# Recognition of a Devosia flavodoxin family protein by a helical minibinder

The target was a flavodoxin family protein from Devosia sp., or possibly one domain of it. Its site combined a largely hydrophobic helical stretch with neighbouring loops and strands.

Target sequence: MRIAIIYDSVFGNTAHIAEAIGRSAHSLGEVTMLPVRDAHSLDPAAFDLLVIGSPTRGFAPTPAIAEFTASLATGTTRAAAFDTRLDPDHIQPAPLRWVIQVGGYAANRIAEGLRHRGYEVVEPHGDFLVEAAEGPLKPGEIERAEAWLRQVAGSSPAA

Starting minibinder, 63 residues: NILAKLTPRERKWAYIIRKVLRGVDKSSKYSKAEKRRIRREARLLFKLQFGIDVDFEKDFKDQ

The two are predicted to dock like this:
Amino acid sequence: MRIAIIYDSVFGNTAHIAEAIGRSAHSLGEVTMLPVRDAHSLDPAAFDLLVIGSPTRGFAPTPAIAEFTASLATGTTRAAAFDTRLDPDHIQPAPLRWVIQVGGYAANRIAEGLRHRGYEVVEPHGDFLVEAAEGPLKPGEIERAEAWLRQVAGSSPAA
Amino acid sequence: NILAKLTPRERKWAYIIRKVLRGVDKSSKYSKAEKRRIRREARLLFKLQFGIDVDFEKDFKDQ
């Protein structure tokens, strides 16, 4: 299996998740891991699985990930999206939890962008928790990321 | 005026949050102390998402 992992990271947390995904993916095949700034010439058709990840900031992926997904050649390669996000259970006032739920997360935006380009996005999306904007990752999220990669690489796109 | 310096997307979310806060202020569901806490948390939420410190009371006072 040929697996591409494209990511952006602001404080390192998303890069740590991408590294865990890459370690898990190496047991399944050949891995190409690129920060998004180095992914300009990537050919999606050369891969069996595209994994694209970003922190959630401003209820969206980073501009670089958004631009990458919007400019990707149309195709049908299987894809999976992940993000890092603040744990919503740490936001106590209910009206503000609603704002976050309505605003949404980077992985959902990435998946929407990929589907508009024809890609078949495997669910579930990766939703890896940080304890604060600058980190750290919540304990256990590295292991969750490794398990998540095995799940999306082994499953068909389904609801 | 900090609002004039926001991008259109940042301004959209600032107004959404302000609308939520106005609903909280009008509600009998929350004590005065709880309303103050919700305003503080909204300011922190906006700063975490956008990196910009907007005071939803002072910066919207004339609107």

The binder initially laid two helices against the target's Pro93 to Gly103 segment and the loop bearing Gly58 and Phe59. All structures and outcomes here came from computed predictions, not from measurements of binding. Each trial mutated the best design so far, called the template.

## 1. p.Leu48Phe

The mutation p.Leu48Phe was predicted to strengthen binding and entered the template. In the binder's second helix, Leu48 had rested against target Ala133, whereas phenylalanine also reached Leu86, Val130 and Ala132. The broader ring probably covered this hydrophobic patch more fully.

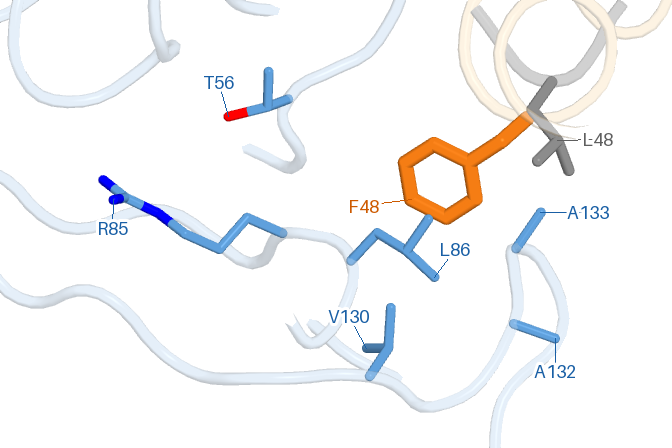
The p.Leu48Phe site, with the old side chain gray, the new one orange, and target residues including Leu86, Val130, Ala132 and Ala133 blue. Each close-up shows one of several predicted models, with close polar atoms joined by dashes; the description keeps to bonds found in a majority of the models.

## 2. p.Ile16Met, p.Arg37Pro and p.Phe48Leu

Together, p.Ile16Met, p.Arg37Pro and p.Phe48Leu were predicted to be severely damaging. Binder Ile16 had only grazed target Trp98, as Arg37 had Gln92 and Pro93. No reliable complex emerged, but proline may have disrupted the second helix while the reversion gave up the aromatic packing of Phe48.

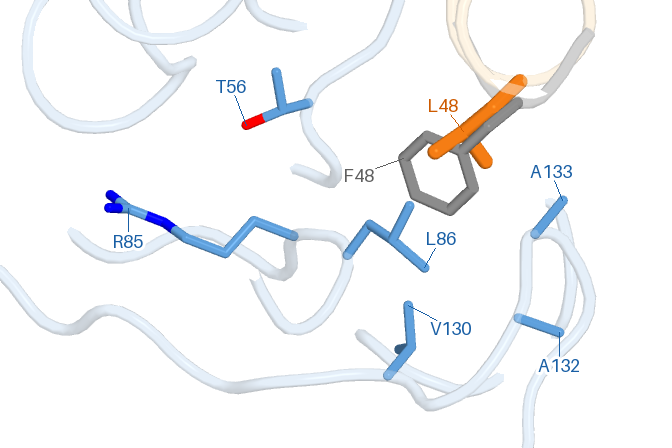
The p.Phe48Leu site beside target Leu86, Val130, Ala132 and Ala133.

## 3. p.Leu45Val and p.Phe48Val

Predicted binding was greatly reduced by p.Leu45Val with p.Phe48Val. Binder Leu45 had met target Ile100, and Phe48 the patch around Leu86. The variant could not be placed with confidence, perhaps because valine is shorter than either residue and less suited to a helix.

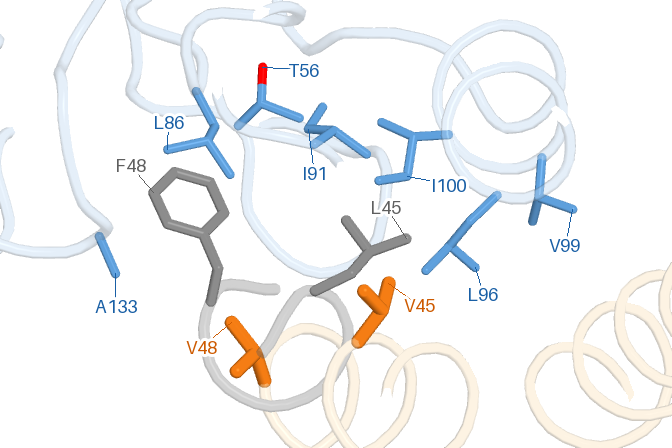
The p.Leu45Val and p.Phe48Val sites with target Leu86, Ile100 and Ala133.

## 4. p.Arg18His, p.Arg37Glu and p.Gln49Lys

The combination of p.Arg18His, p.Arg37Glu and p.Gln49Lys was predicted to weaken binding sharply. Neither binder arginine had engaged the target much, but Gln49 had hydrogen-bonded to the backbone of target Gly58 and Phe59. Lysine lacks glutamine's amide, making it the likeliest cause, although the variant's position remained uncertain.

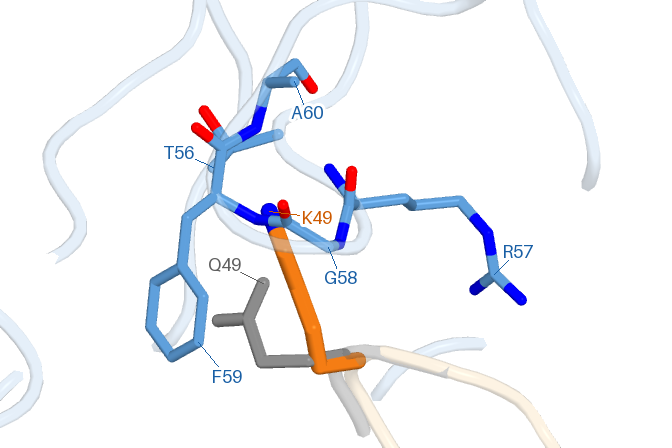
The p.Gln49Lys site near target Gly58 and Phe59, with the variant superimposed on the template's pose.

## 5. p.Ile38Val and p.Phe48Trp

With p.Ile38Val and p.Phe48Trp, predicted binding was reduced. In the second helix, Val38 kept target Pro93 and added Leu96, while binder Gln49 gained packing against Gly58. Trp48 retained target Leu86, Val130 and Ala133 but lost Ala132. The larger indole may have fitted less well, though neither mutation was tested alone.

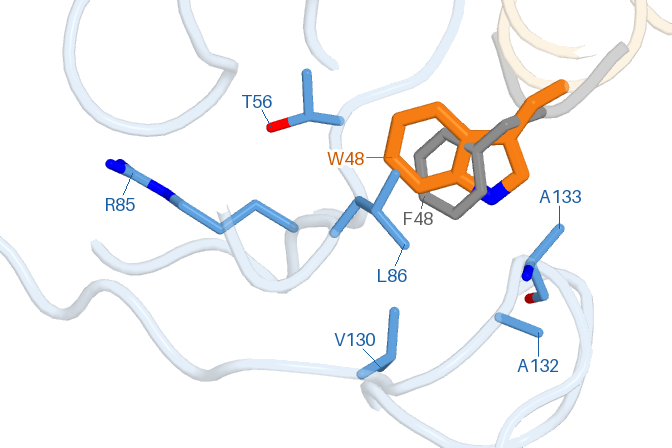
The p.Phe48Trp site against target Leu86, Val130, Ala132 and Ala133.

## 6. p.Arg9His, p.Ile16Tyr and p.Phe50Asn

Introducing p.Arg9His, p.Ile16Tyr and p.Phe50Asn was predicted to be highly damaging. Binder Arg9 had hydrogen-bonded to the target's Gly58 backbone, Phe50 had covered Gly58 and Phe59, and Ile16 had been peripheral. The new contacts were unresolved, but altering both residues at this loop plausibly loosened the hold on it.

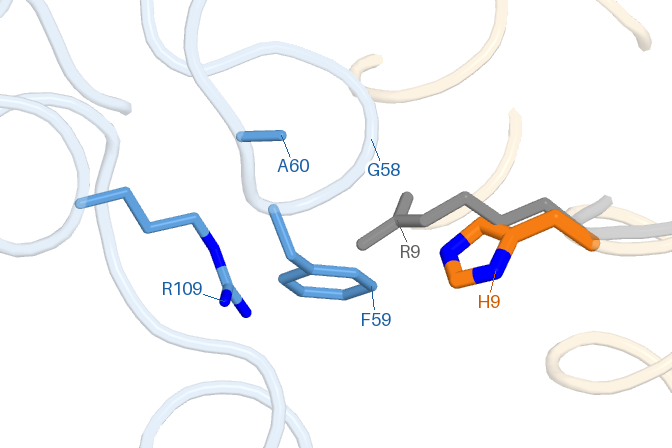
The p.Arg9His site near target Gly58 and Arg109, with the variant overlaid on the template's pose.

## 7. p.Arg9Tyr

On its own, p.Arg9Tyr left predicted binding essentially unchanged and was not retained. This first-helix position kept its hydrogen bond to the target's Gly58 backbone and no longer put a positive charge near target Arg109. Removing that possible repulsion apparently counted for little.

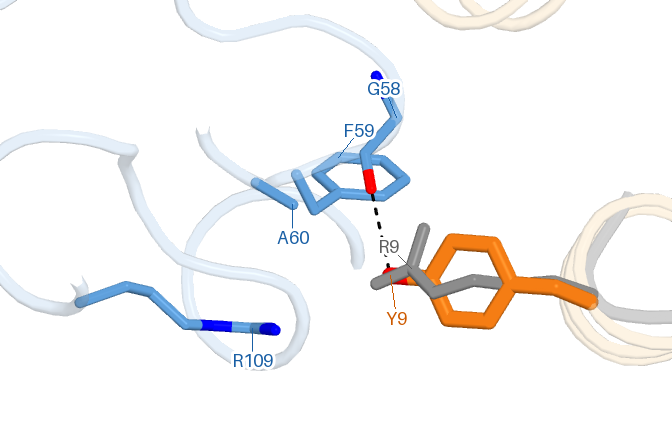
The p.Arg9Tyr site with target Gly58, Phe59 and Arg109.

## 8. p.Tyr30Val and p.Glu41Leu

The pair p.Tyr30Val and p.Glu41Leu was predicted to be advantageous, and both were carried forward. Binder loop position 30 lost its contact with target Pro95. In the second helix, Leu41 kept the glutamate's contact with target Pro93 and added Ile91, suggesting that a hydrocarbon suited this nonpolar surface better than a carboxylate.

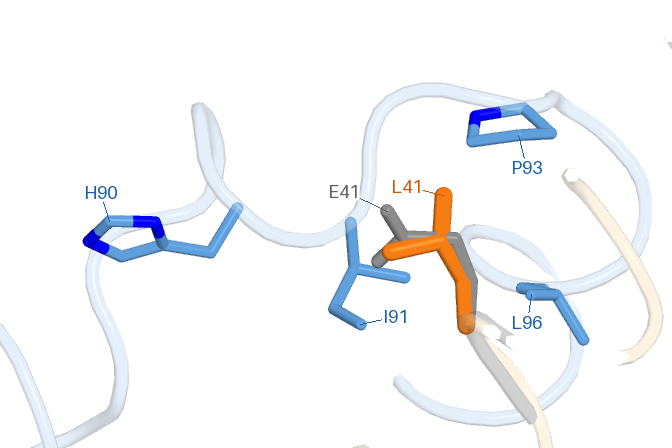
The p.Glu41Leu site beside target His90, Ile91, Pro93 and Leu96.

## 9. p.Val20Ala and p.Val24Ile

Predicted binding was much reduced after p.Val20Ala and p.Val24Ile. Both first-helix positions still touched target Pro95, and Ala20 still reached Trp98, although binder Ile38 lost target Leu96. These modest contact changes did not explain so large an effect.

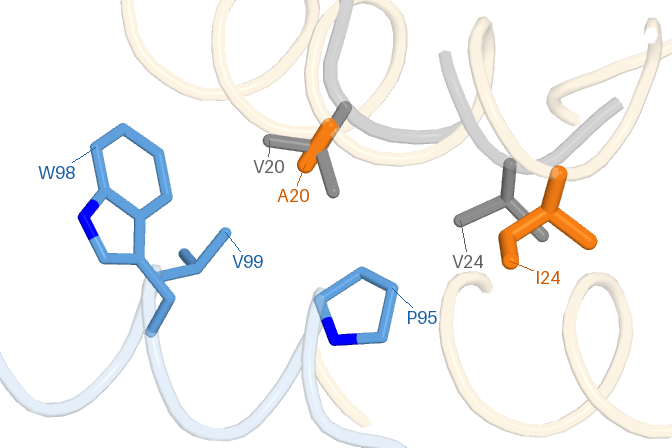
The p.Val20Ala and p.Val24Ile sites facing target Pro95, Trp98 and Val99.

## 10. p.Ile17Thr

The single mutation p.Ile17Thr was predicted to weaken binding greatly. Ile17, in the first helix, had lain against target Val99, and with threonine no dependable binding mode was found. A shorter side chain bearing a hydroxyl was probably a poor match for this hydrophobic contact.

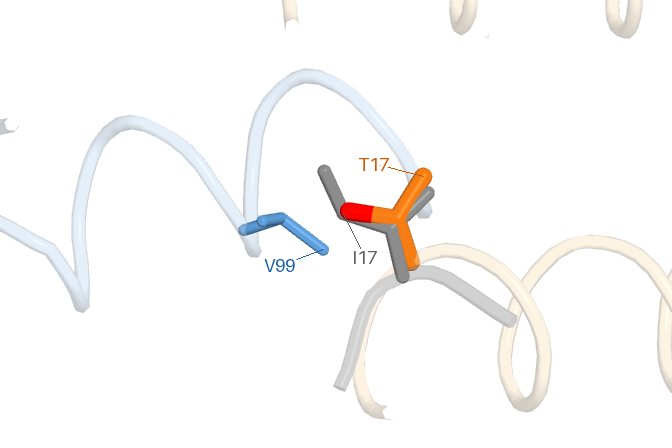
The p.Ile17Thr site opposite target Val99.

## 11. p.Arg9Tyr and p.Val30Tyr

Predicted binding was improved by p.Arg9Tyr with p.Val30Tyr, and both joined the template. Binder Tyr9 kept the hydrogen bond to target Gly58, added packing there and removed the charge near Arg109. The restored Tyr30 recovered target Pro95. Their shares could not be separated, but this design differed from the neutral variant of trial 7 only by Leu41, supporting a benefit from that leucine.

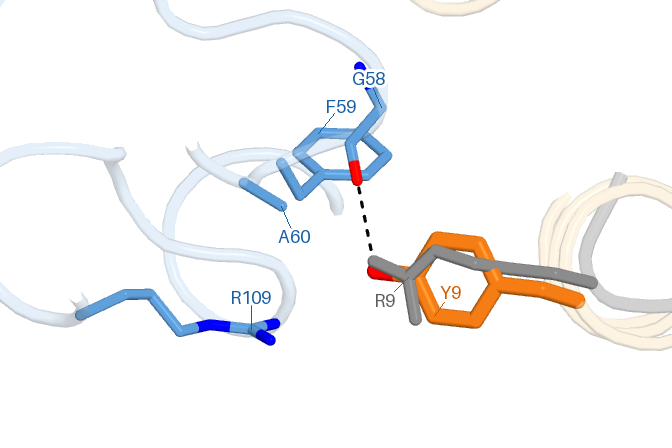
The p.Arg9Tyr site alongside target Gly58, Phe59 and Arg109.

## 12. p.Val20Tyr, p.Leu41Trp and p.Gln49His

In combination, p.Val20Tyr, p.Leu41Trp and p.Gln49His were predicted to be very damaging. Binder Val20 had contacted target Pro95 and Val99, Leu41 had met Ile91 and Pro93, and Gln49 had bonded to the Gly58 loop. Bulkier rings may have crowded these sites, though no trustworthy model showed where.

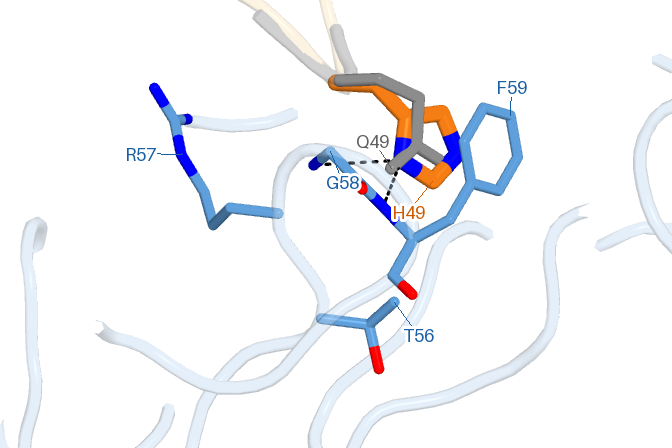
The p.Gln49His site at target Thr56, Arg57, Gly58 and Phe59.

## 13. p.Tyr9Leu

The mutation p.Tyr9Leu was predicted to weaken binding. Leucine lost both the hydrogen bond and the packing with target Gly58, leaving no persistent contact. Because arginine and tyrosine had performed similarly, the position seemed to favor a long side chain able to donate a hydrogen bond.

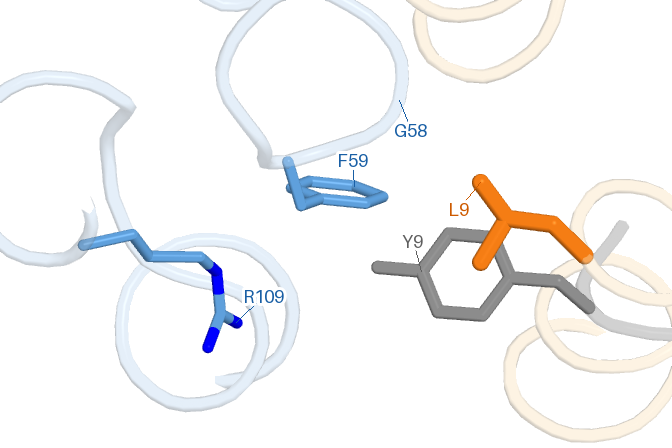
The p.Tyr9Leu site with target Gly58, Phe59 and Arg109.

## 14. p.Arg18His, p.Ser28Gly and p.Arg37Glu

Together, p.Arg18His, p.Ser28Gly and p.Arg37Glu were predicted to strengthen binding, and all were kept. First-helix position 18 and loop position 28 made no lasting target contact before or after, while position 37 lost a glancing one with target Pro93. The contacts therefore did not explain the gain. Since His18 and Glu37 had also appeared in trial 4, on an earlier template, the result further implicated Lys49 there.

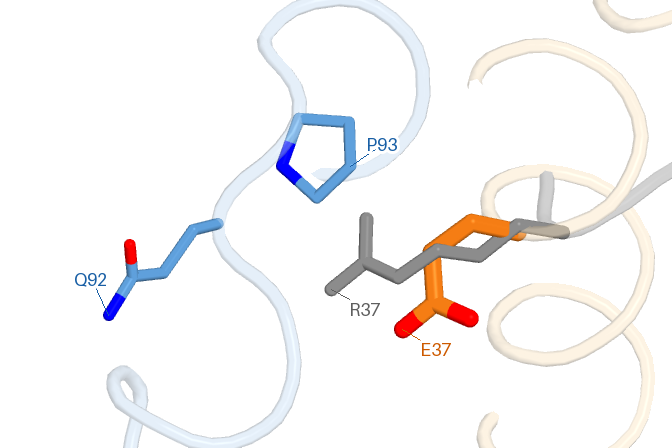
The p.Arg37Glu site near target Gln92 and Pro93.

## 15. p.Trp13Phe and p.Leu41Glu

With p.Trp13Phe and p.Leu41Glu, predicted binding was sharply reduced. In the first helix, Trp13 had bridged target Phe59 to Val99, Val102 and Gly103, and phenylalanine lost both valines. Glu41 lost target Ile91. Binder Tyr9, Ile38 and Phe48 also lost packing against Gly58, Leu96 and Val130, respectively, suggesting that the pair unsettled the wider interface.

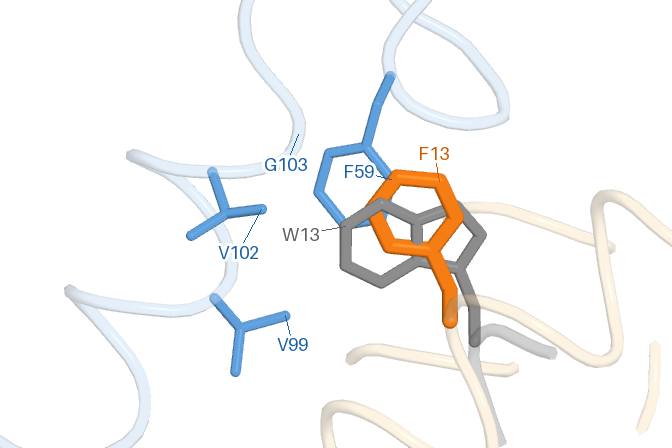
The p.Trp13Phe site among target Phe59, Val99, Val102 and Gly103.

## 16. p.Tyr9Leu, p.Ile38Leu and p.Gln49Asp

The set p.Tyr9Leu, p.Ile38Leu and p.Gln49Asp was predicted to be severely damaging. Binder Tyr9 and Gln49 had bonded to the target's Gly58 loop, and Ile38 had rested on Pro93 and Leu96. The variant had no well-defined placement. Leu9 had already been unfavorable alone, and a short, charged aspartate probably could not reproduce glutamine's side-chain bonds.

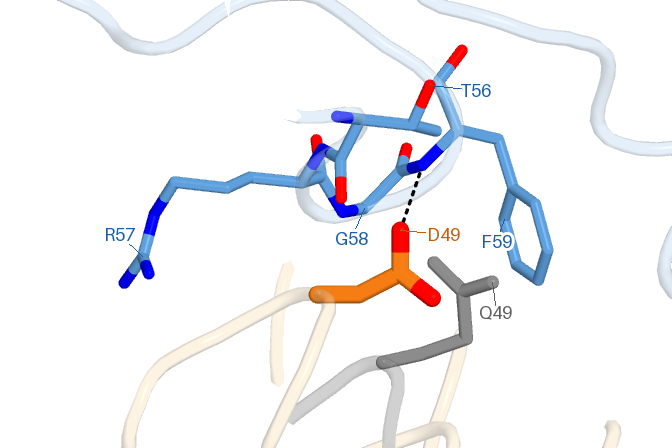
The p.Gln49Asp site beside target Arg57, Gly58 and Phe59.

## 17. p.Phe48Ala and p.Gln49Met

Pairing p.Phe48Ala with p.Gln49Met was predicted to weaken binding markedly. Binder Phe48 had covered the target's Leu86 patch and, in this template, made a backbone hydrogen bond to Arg57. Although the new complex was too uncertain to interpret, alanine presumably left the patch uncovered, and methionine offered no amide to target Gly58 and Phe59.

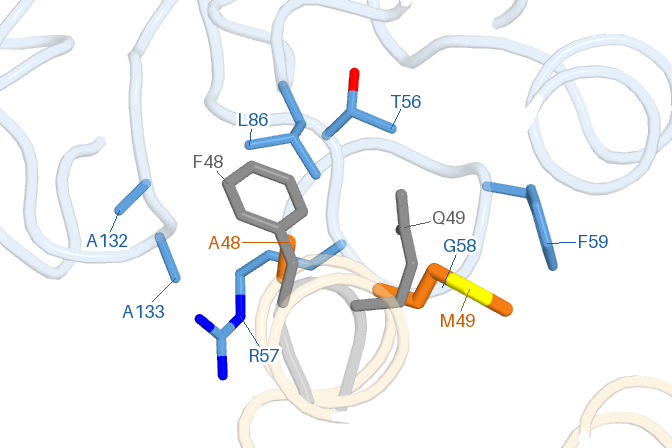
The p.Phe48Ala and p.Gln49Met sites with target Arg57, Gly58, Phe59, Leu86 and Ala133.

## 18. p.Phe50Tyr

Predicted binding was greatly reduced by p.Phe50Tyr alone. Phe50, in the second helix, had sat against target Gly58 and Phe59. The added hydroxyl may have clashed or been buried without a partner, but the variant gave no reliable structure to distinguish these possibilities.

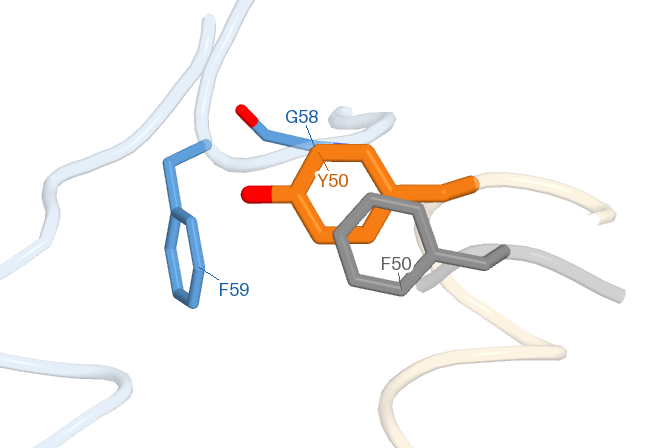
The p.Phe50Tyr site next to target Gly58 and Phe59.

## The resulting design

The best design came from trial 14, and its predicted binding was greatly improved over the start, with a confidently modelled interface. It carried p.Arg9Tyr, p.Arg18His, p.Ser28Gly, p.Arg37Glu, p.Glu41Leu and p.Leu48Phe.

Final sequence: NILAKLTPYERKWAYIIHKVLRGVDKSGKYSKAEKREIRRLARLLFKFQFGIDVDFEKDFKDQ

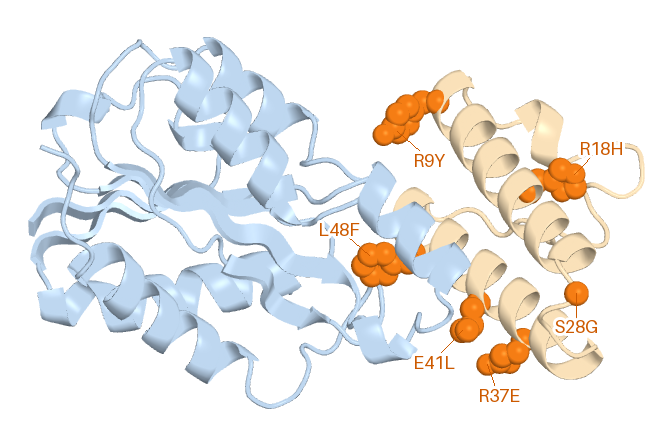
The final complex, with the target pale blue, the binder pale orange and side chains differing from the start as orange spheres.

## What the target asked of a binder

Along the target's Ile91 to Gly103 stretch, the predictions favored closely fitted hydrophobic side chains. The clearest evidence supported binder Ile17 against target Val99 and Leu41 against Ile91 and Pro93. Binder Trp13, Val20, Val24, Tyr30, Ile38 and Leu45 also carried this surface, though they were changed only in combinations. On the target patch of Leu86, Val130, Ala132 and Ala133, phenylalanine at binder position 48 was preferred to leucine, and possibly to tryptophan.

At the target's Gly58 and Phe59 loop, the predictions favored hydrogen bonds to the backbone from binder Gln49 and from tyrosine or arginine at position 9, with Phe50 packed alongside. They argued against threonine at binder position 17, tyrosine at 50 and leucine at 9. Less directly, they discouraged replacing Gln49, shrinking Trp13 or Leu45, resizing Val20 and placing proline within the second helix.